Fitting a nanobody to a charged surface on a cyclic nucleotide-binding domain

How does a binder grip a surface where charged groups sit beside greasy ones? This site, on a bacterial cyclic nucleotide-binding domain-containing protein, combines a helix bearing arginines, a histidine, a tyrosine and a leucine with strands and a loop bearing lysines and a glutamate. A nanobody must cover the nonpolar parts while finding partners for polar groups that it takes away from water.

Target sequence: MTAPKGFHSSDLFSKLTVDEIKRLDEVSFTKDFAEGESVFEFNQACSHLYMLMEGTVHLMLPSGDGQFDFAFAKVAKNEIFGLSSLMKSPRYTAAARSMTSSRVLMIEADPLIKILEQNQVVGFDIINAVSRIYYHRYLSMLRKLKDIVDHALEIE

Starting nanobody: QVQLVESGGGLVQAGGSLRLSCAVSGRTFDTFVVGWFRQAPGKEREFVATIDWILNYTLYADSVKGRFTISRDTAKNMVFLQMNSLKIEDTALYYCAVLDIDGAGGYRYPENYDYWGQGTQVTVSS

This is the structural model for those sequences.
């Protein structure tokens, strides 16, 4: 009686009722991505929240000239990504790229948000998890910025 | 680079207490999680507890909640696992591990952790 798509493997969804998991299951599916394949593109219209079940995914930004992408975060196994969809952003603010053969759970964002609004205990837990993810991402980017500035000063 | 050294294991009677320590060295930034995992003979490695180094956010396996407490001393770069009301089924080799957070979740999954200690044995006797 477990969800076939692995919702129970995540702490974020562990407090959902059986009925809520069934409703999410109806709007979710897993998909395999080949090495180098995009899970979603920069500026793609938001539609899903994603969770990495197996493999490796990096979050990336295109260079200003479009000739390459550079990674700014790694997605861990059982971590959610595509968080712009939960923020009700119209578009993803990064690309997500499969770095090895990967399996990803895709959850339609609008039905998920409705369930979370009705189950505020889980909704609060998920917002806290999102906040921790963004805070650590913010700190990682500050570290990278500091490294860039320090490197430029050493060249002088 | 990152090095982890566990200590504090030993033999203890059921109902007793032990305090495990994990010394963490080689880190240059504070964005990481320290986790405790355990492995009994013939079983898979299982999650015990984690602590987020910056946020002091903790997470426990249901089997140890209320009995074990994870904590950290940022000045000494140490993580501790206080284990109270020990049961025979707590017998295992206990590992500390570091997950370098760069947007990561999934703290309870050992495959997400980048660095591991060598382990310290805890044996609970009746």
């Amino acid at each position: 009686m477990t969800a076939p798509k692995g919702f129970h493997s995540s702490d974020l969804f562990s407090k959902l009722t059986v009925d809520e998991i069934k409703r999410l299951d109806e709007v979710s599916f897993t998909k395999d991505f080949a090495e180098g394949e995009s899970v979603f593109e920069f500026n793609q219209a938001c539609s899903h929240l994603y969770m990495l079940m197996e493999g490796t995914v990096h979050l990336m930004l295109p260079s200003g000239d479009g000739q390459f992408d550079f990674a700014f975060a790694k997605v861990a196994k059982n971590e959610i990504f595509g968080l712009s969809s939960l923020m009700k952003s119209p578009r993803y603010t990064a690309a997500a790229r499969s770095m090895t053969s990967s399996r990803v759970l895709m959850i339609e964002a609008d039905p998920l948000i409705k369930i979370l609004e009705q189950n505020q205990v889980v909704g609060f837990d998920i917002i806290n998890a999102v906040s921790r993810i963004y805070y650590h991402r913010y700190l990682s980017m500050l570290r990278k910025l500091k490294d860039i500035v320090d490197h430029a000063l050493e060249i002088e | 680079q990152v090095q982890l050294v566990e200590s504090g294991g030993g033999l203890v009677q059921a109902g007793g207490s032990l305090r495990l320590s994990c010394a963490v060295s080689g880190r240059t930034f504070d964005t990481f999680v320290v986790g405790w995992f355990r492995q009994a003979p013939g079983k898979e490695r299982e999650f015990v507890a984690t602590i987020d180094w910056i946020l002091n956010y903790t997470l426990y396996a249901d089997s140890v909640k209320g009995r074990f407490t994870i904590s950290r001393d940022t000045a000494k770069n140490m993580v501790f696992l206080q284990m109270n009301s020990l049961k025979i089924e707590d017998t295992a080799l206990y590992y500390c591990a570091v997950l370098d957070i760069d947007g990561a979740g999934g703290y309870r999954y050992p495959e997400n952790y980048d660095y591991w200690g060598q382990g310290t044995q805890v044996t609970v006797s009746s």

Every structure and binding outcome here comes from computation, and none from measurement. Residues are numbered sequentially along each chain, without an antibody numbering scheme. Substitutions are always in the nanobody, mostly in its binding loops CDR1, CDR2 and CDR3. Each design is built on and compared with the reference, the best design so far, which at first is the starting nanobody.

The first design combines D52E and L55T in CDR2 with I101L in CDR3. D52 hydrogen-bonds to target H136, I101 rests against that histidine, and L55 lies on target R132 and Y135. Is the expected result a stronger binder, a weaker binder or no change?

Prediction: A weaker binder. The model finds no reliable placement for it, so its contacts cannot be read and no single substitution can be blamed.

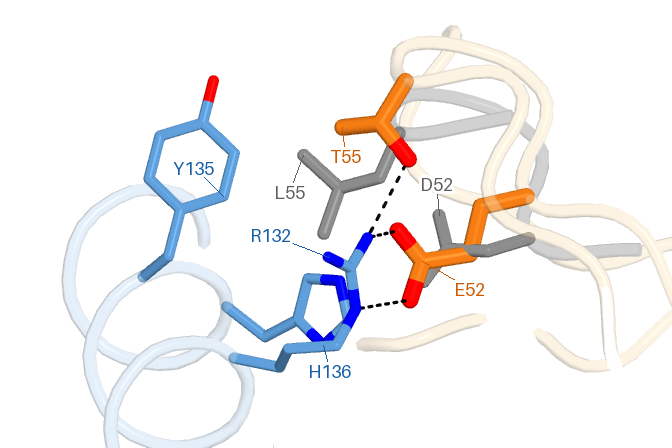
L55T and D52E near target R132, Y135 and H136, with old side chains in gray, new ones in orange and target residues in blue. The close-ups each come from a single predicted structure, whose polar contacts are dashed; the text follows the consensus of the predictions, so the two can differ.

The next design joins T31N to D52E and I101L. T31, in CDR1, touches target L139, while the other two positions meet H136. Would these substitutions be worth keeping?

Prediction: No, computed binding declines, and the pose is uncertain. Both designs so far alter the same pair of residues at target H136, a possible common cause.

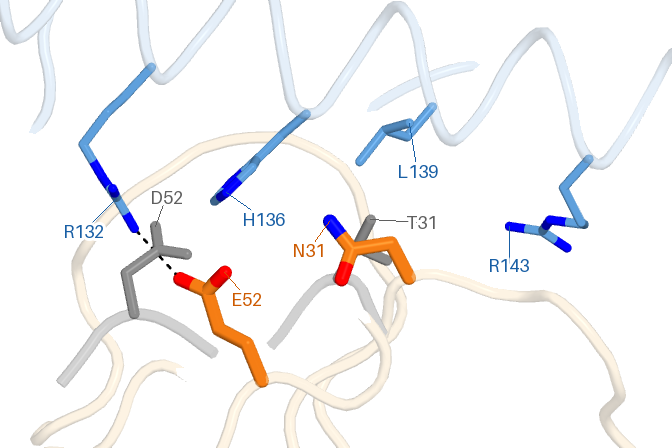
T31N and D52E with target R132, H136, L139 and R143.

Now take only L55T and I101L, replacing the nonpolar side chains on target R132, Y135 and H136. Is it true or false that they strengthen predicted binding?

Prediction: False; it gets weaker, with no dependable pose. Leaving D52 in place is not enough to rescue this combination.

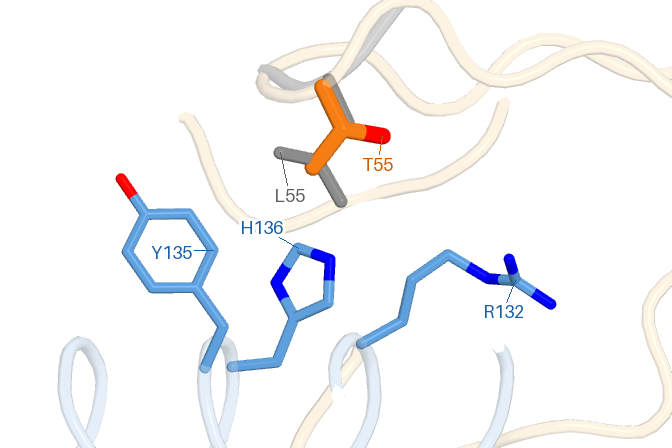
L55T beside target R132, Y135 and H136.

D52E lengthens the acid that bonds to target H136, and I101L moves the branch point of the side chain resting on it. What does this pair alone do to modelled binding?

Prediction: It impairs binding, and the complex is again poorly defined. I101L is common to every design so far, but it is always accompanied, so its own effect remains unknown.

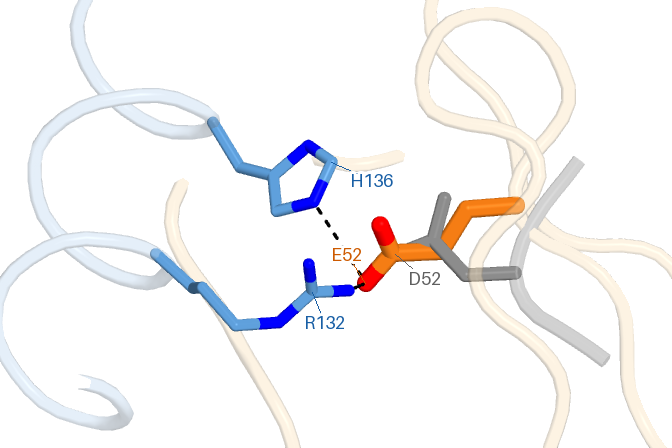
D52E beside target R132 and H136.

Consider Y57R with N112Y. In CDR2, Y57 leans on target R132, and in CDR3, N112 hydrogen-bonds to the backbone of target K77. Where does this design stand relative to the reference?

Prediction: Behind it, without a trustworthy pose. An arginine near target R132 may be repelled, and a bulky tyrosine may be unable to reproduce the asparagine's bond.

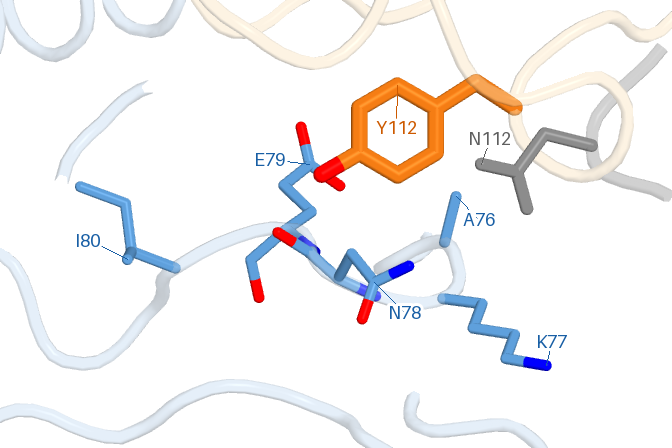
N112Y with target residues A76 through I80.

D102I, G103E and R108H all fall in CDR3. D102 touches target A73, hydrogen-bonds to S140 and forms a salt bridge with K144. G103 grazes target K74, E79, I133 and R137, and R108 pairs with target D11. Does this design outperform the reference?

Prediction: No, it underperforms, and its placement is unresolved. Isoleucine cannot make the aspartate's polar bonds, and the new glutamate may clash with target E79, though neither effect is isolated.

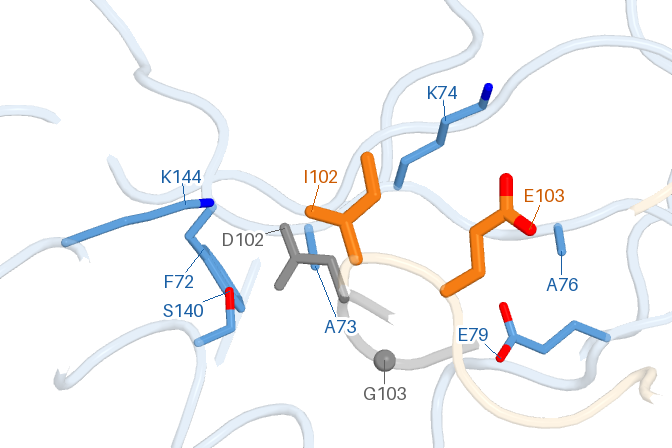
D102I and G103E near target A73, K74, E79, S140 and K144.

F29Y adds a hydroxyl to the CDR1 ring lying against target R143, and N112V replaces the amide bonded to the backbone of target K77. Is the expected binding stronger, weaker or unchanged?

Prediction: Weaker, with no convincing pose. Both replacements of N112 remove its amide, which suggests that the bond matters, although each comes with another substitution.

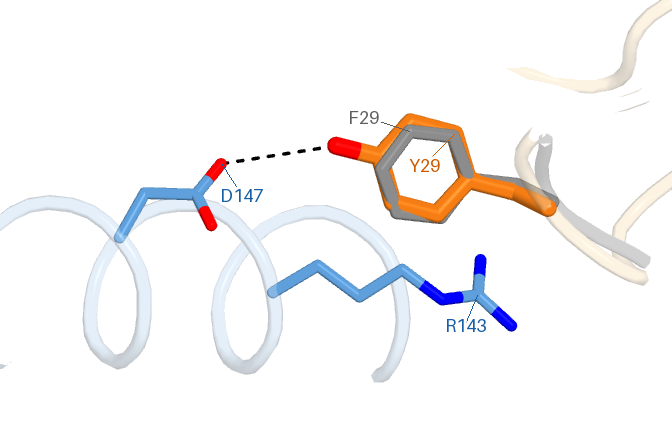
F29Y near target R143 and D147.

Next come I54L, L55I and R108Q. I54 brushes target Y135 and L139, L55 covers R132 and Y135, and R108 forms a salt bridge with D11. Would this set be worth adopting?

Prediction: No, modelled binding declines. The design has no settled pose, so the effects of reshaping CDR2 and removing the charge cannot be separated.

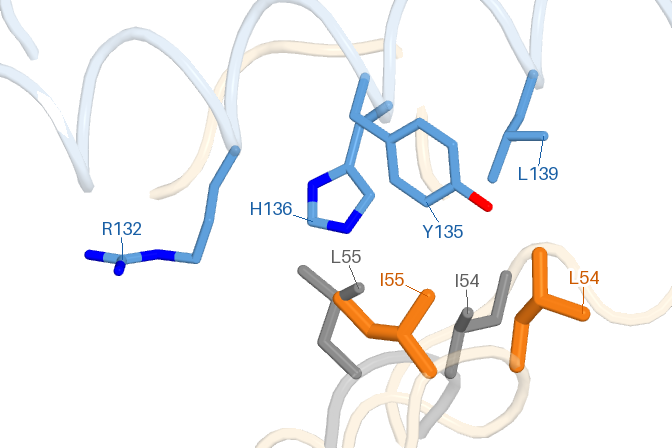
L55I and I54L against target R132, Y135, H136 and L139.

F29D, T31Y and Y109H alter both CDR1 and CDR3. F29 and T31 rest on target R143 and L139, respectively, while Y109 touches target N78 and hydrogen-bonds to the backbone of S9. True or false: is binding predicted to improve?

Prediction: False; it weakens, and the pose is unreliable. Aspartate gives up a broad aromatic face and histidine has less reach than tyrosine, either of which could contribute.

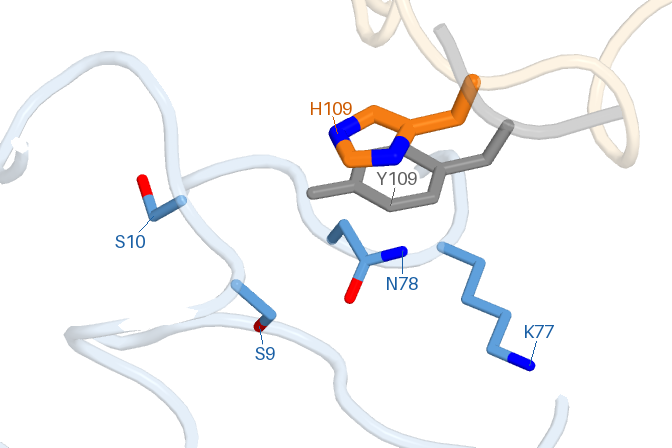
Y109H near target S9, S10, K77 and N78.

I54V trims a side chain that only skims target Y135 and L139. G103S adds a small one where glycine grazes target K74, E79, I133 and R137. What do they do to computed binding?

Prediction: They leave it about the same, and the reference stays. V54 settles against target Y135 and L139, S103 finds no lasting partner, and nanobody I101 loses contact with target H136. Small gains and losses may cancel.

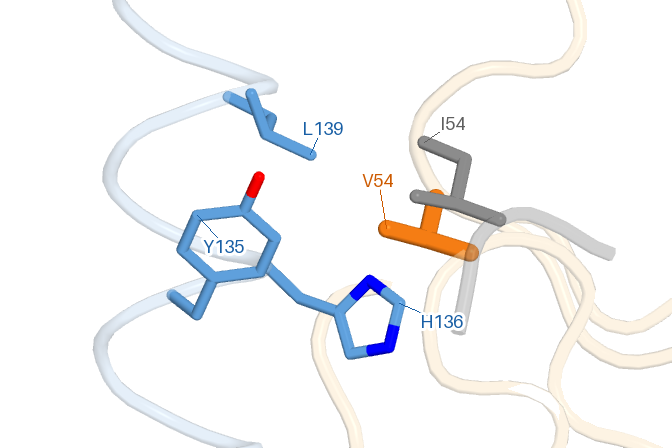
I54V beside target Y135, H136 and L139.

Now combine T31N, L55T and L99R. T31 touches target L139, L55 lies on R132 and Y135, and L99, in CDR3, has no persistent contact. Where does this design stand against the reference?

Prediction: Ahead, and it becomes the reference. R99 forms a salt bridge with target E79. N31 lies against target H136 and hydrogen-bonds to its backbone and to R143, while T55 stays on R132. Nanobody I54 also gains contact with target H136 and L139, and nanobody L59 with target D11. The added polar bonds plausibly anchor the loops, but the three substitutions share the credit.

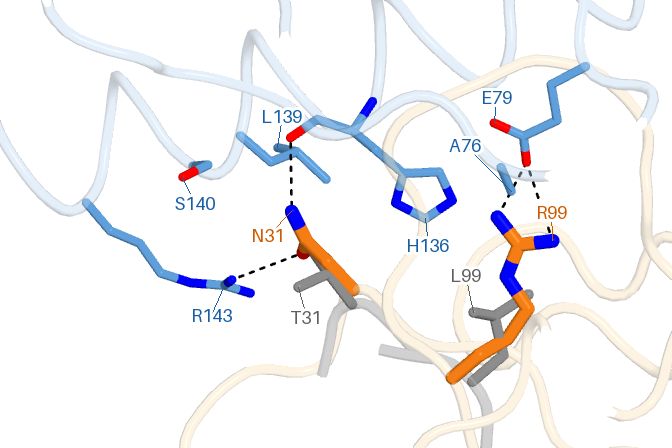
T31N and L99R with target E79, H136, L139 and R143.

On this background, try D52E alone, at the aspartate that hydrogen-bonds to target H136. Does it outperform the reference?

Prediction: Yes, and it is carried forward. E52 keeps the bond to target H136, rests against it and forms a salt bridge with R132, probably thanks to its extra methylene. Nearby contacts rearrange: nanobody N31 gains a hold on target L139, for example, while nanobody I54 leaves H136. The earlier losses with D52E all include I101L and lack the latest three substitutions, so context appears to matter.

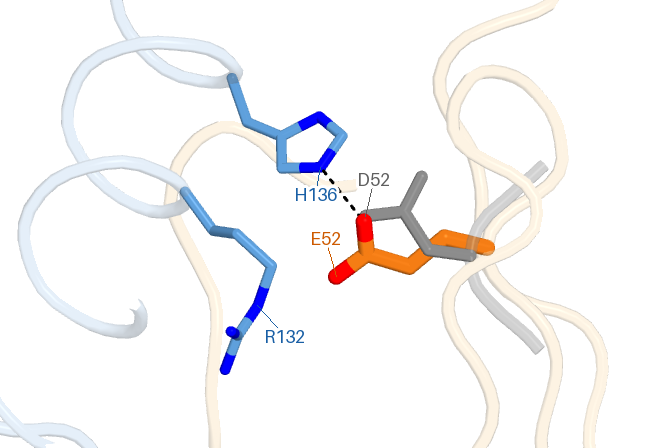
D52E between target R132 and H136.

I101L reshapes the side chain on target H136, and R108G removes the arginine paired with target D11. Is the expected result stronger, weaker or unchanged?

Prediction: Stronger, so both enter the reference. L101 still rests on target H136, and G108 makes no steady contact. These contacts do not explain the gain, but they show that the D11 salt bridge is dispensable here. D52E with I101L, unfavorable in the starting nanobody, now belongs to an improved design.

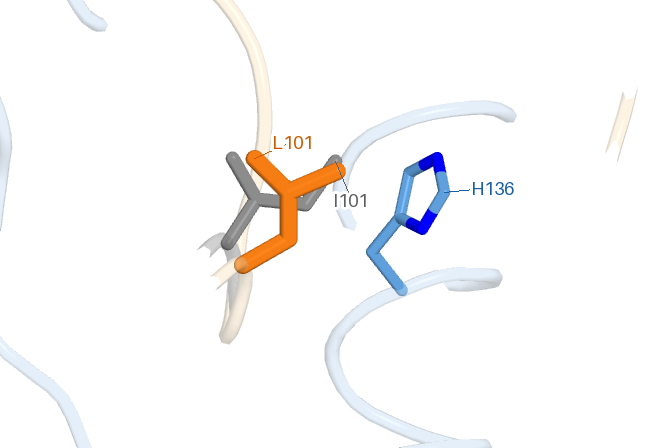
I101L against target H136.

Take I54V, Y57A and Y107F together. I54 skims target Y135 and L139, Y57 leans on R132, and Y107, in CDR3, brushes H136. Would they be worth keeping?

Prediction: No, computed binding declines sharply and no credible pose emerges. Since I54V appears in an earlier neutral design, suspicion falls more on the lost Y57 ring or Y107 hydroxyl.

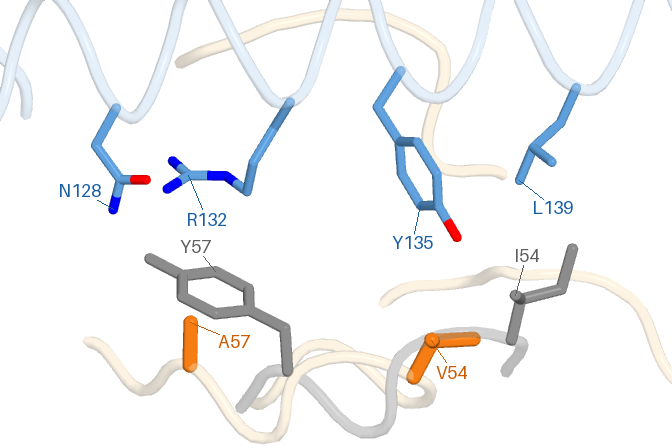
Y57A and I54V near target N128, R132, Y135 and L139.

Consider F29M, G103Y and Y109W. F29 lies on target R143, and G103 grazes E79, I133, H136 and R137. Y109 bonds to the backbone of target S9 and touches K77 and N78. True or false: do they strengthen predicted binding?

Prediction: False; it gets much weaker, and the nanobody shifts. Y103 lands on target K74 and A76, M29 loses R143, and W109 keeps K77 and N78 but lacks the S9 bond. Nanobody Y107 gains a bond to target H136, while nanobody N31 lets go of H136 and L139. Added bulk in CDR3 may be prying CDR1 away.

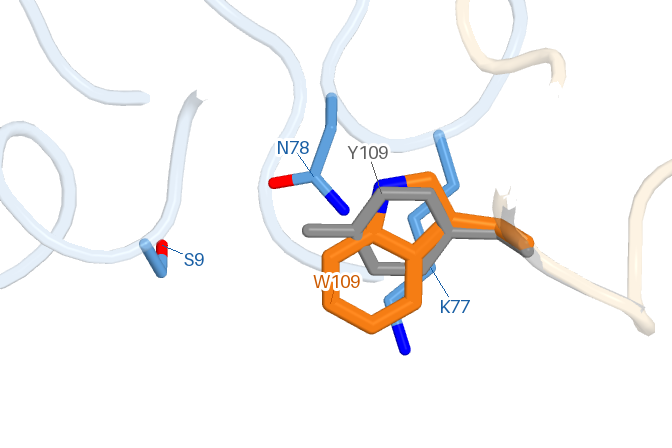
Y109W with target S9, K77 and N78.

F29Q replaces the ring on target R143. D102G strips a residue that now touches target A73, bonds to the backbone of K74 and uses its own backbone to bond to R137. What happens to modelled binding?

Prediction: It is greatly impaired. Q29 only brushes target R143, and G102 retains just the R137 bond. Nanobody G103 and A104 gain backbone bonds to target E79 and I80, but contacts along the helix are lost. The new bonds apparently cannot replace what the two side chains supply.

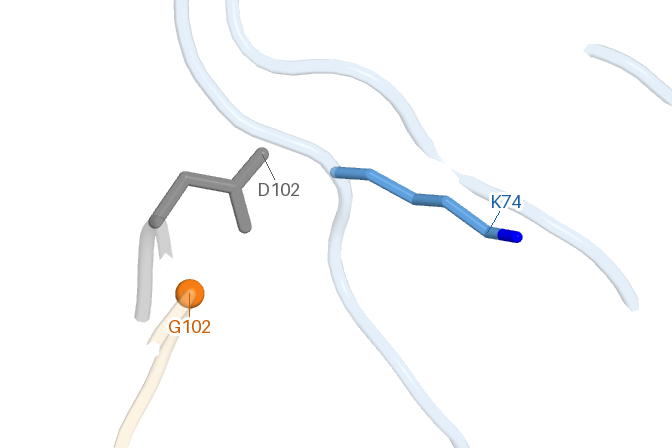
D102G near target K74, with the old binder laid onto the new pose.

T55L restores the starting leucine where threonine now hydrogen-bonds to target R132 and touches Y135. Where does this design stand relative to the reference?

Prediction: Far behind. L55 contacts target R132, Y135 and H136 but has no hydroxyl for the bond. Nanobody F29 also loses target R143, and nanobody D102 loses its bond to K74. In this background, a small polar residue seems to seat the loops better, even though L55T does not help the early designs containing I101L.

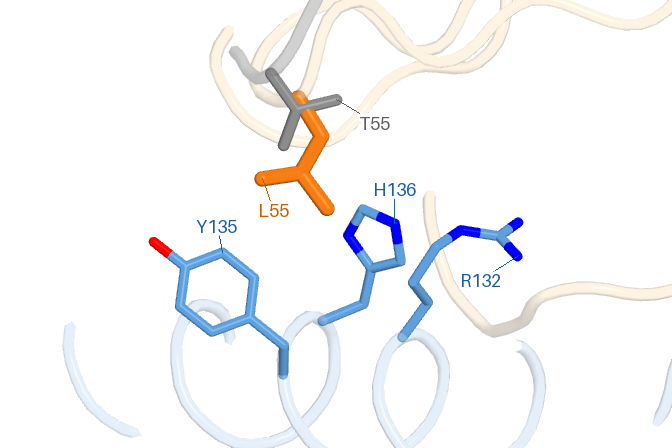
T55L against target R132, Y135 and H136.

The best design overall carries T31N, D52E, L55T, L99R, I101L and R108G. It is predicted to bind far better than the starting nanobody, with a confidently modelled interface.

Final nanobody: QVQLVESGGGLVQAGGSLRLSCAVSGRTFDNFVVGWFRQAPGKEREFVATIEWITNYTLYADSVKGRFTISRDTAKNMVFLQMNSLKIEDTALYYCAVRDLDGAGGYGYPENYDYWGQGTQVTVSS

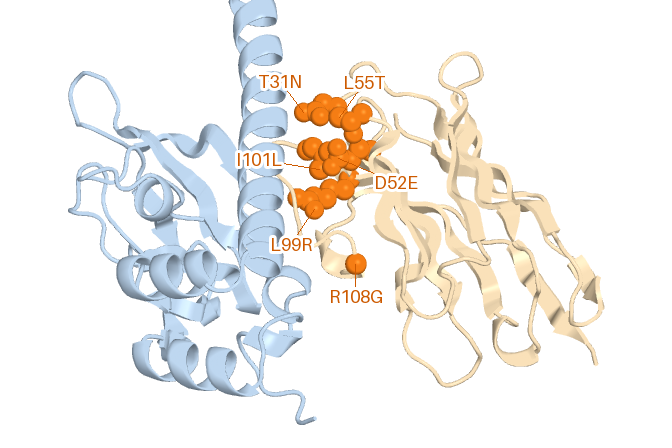
The whole final complex, with the target in pale blue, the nanobody in pale orange and side chains that differ from the start as orange spheres.

What does this target want? Along its helix, the predictions favor an acid at nanobody position 52 long enough to reach both R132 and H136, and a small hydroxyl-bearing residue at 55 to bond to R132. These two preferences are tested singly, though only in improved backgrounds. Support from combined substitutions favors an amide at 31 and a nonpolar side chain at 101 for target H136, with aromatic rings at 29 and 57 against target R143 and R132.

Across the strands and loop, the predictions favor nanobody R99 for target E79, D102 for the backbone of K74, Y109 for the backbone of S9, and N112 and E111 for K77, although E111 is never varied. Position 108 needs no charge. They disfavor designs that put bulk at 103, strip the aromatic rings or trade a well-placed hydrogen bond for more nonpolar contact. They also favor retesting a substitution once its surroundings change, because its predicted effect can depend on the rest of the interface.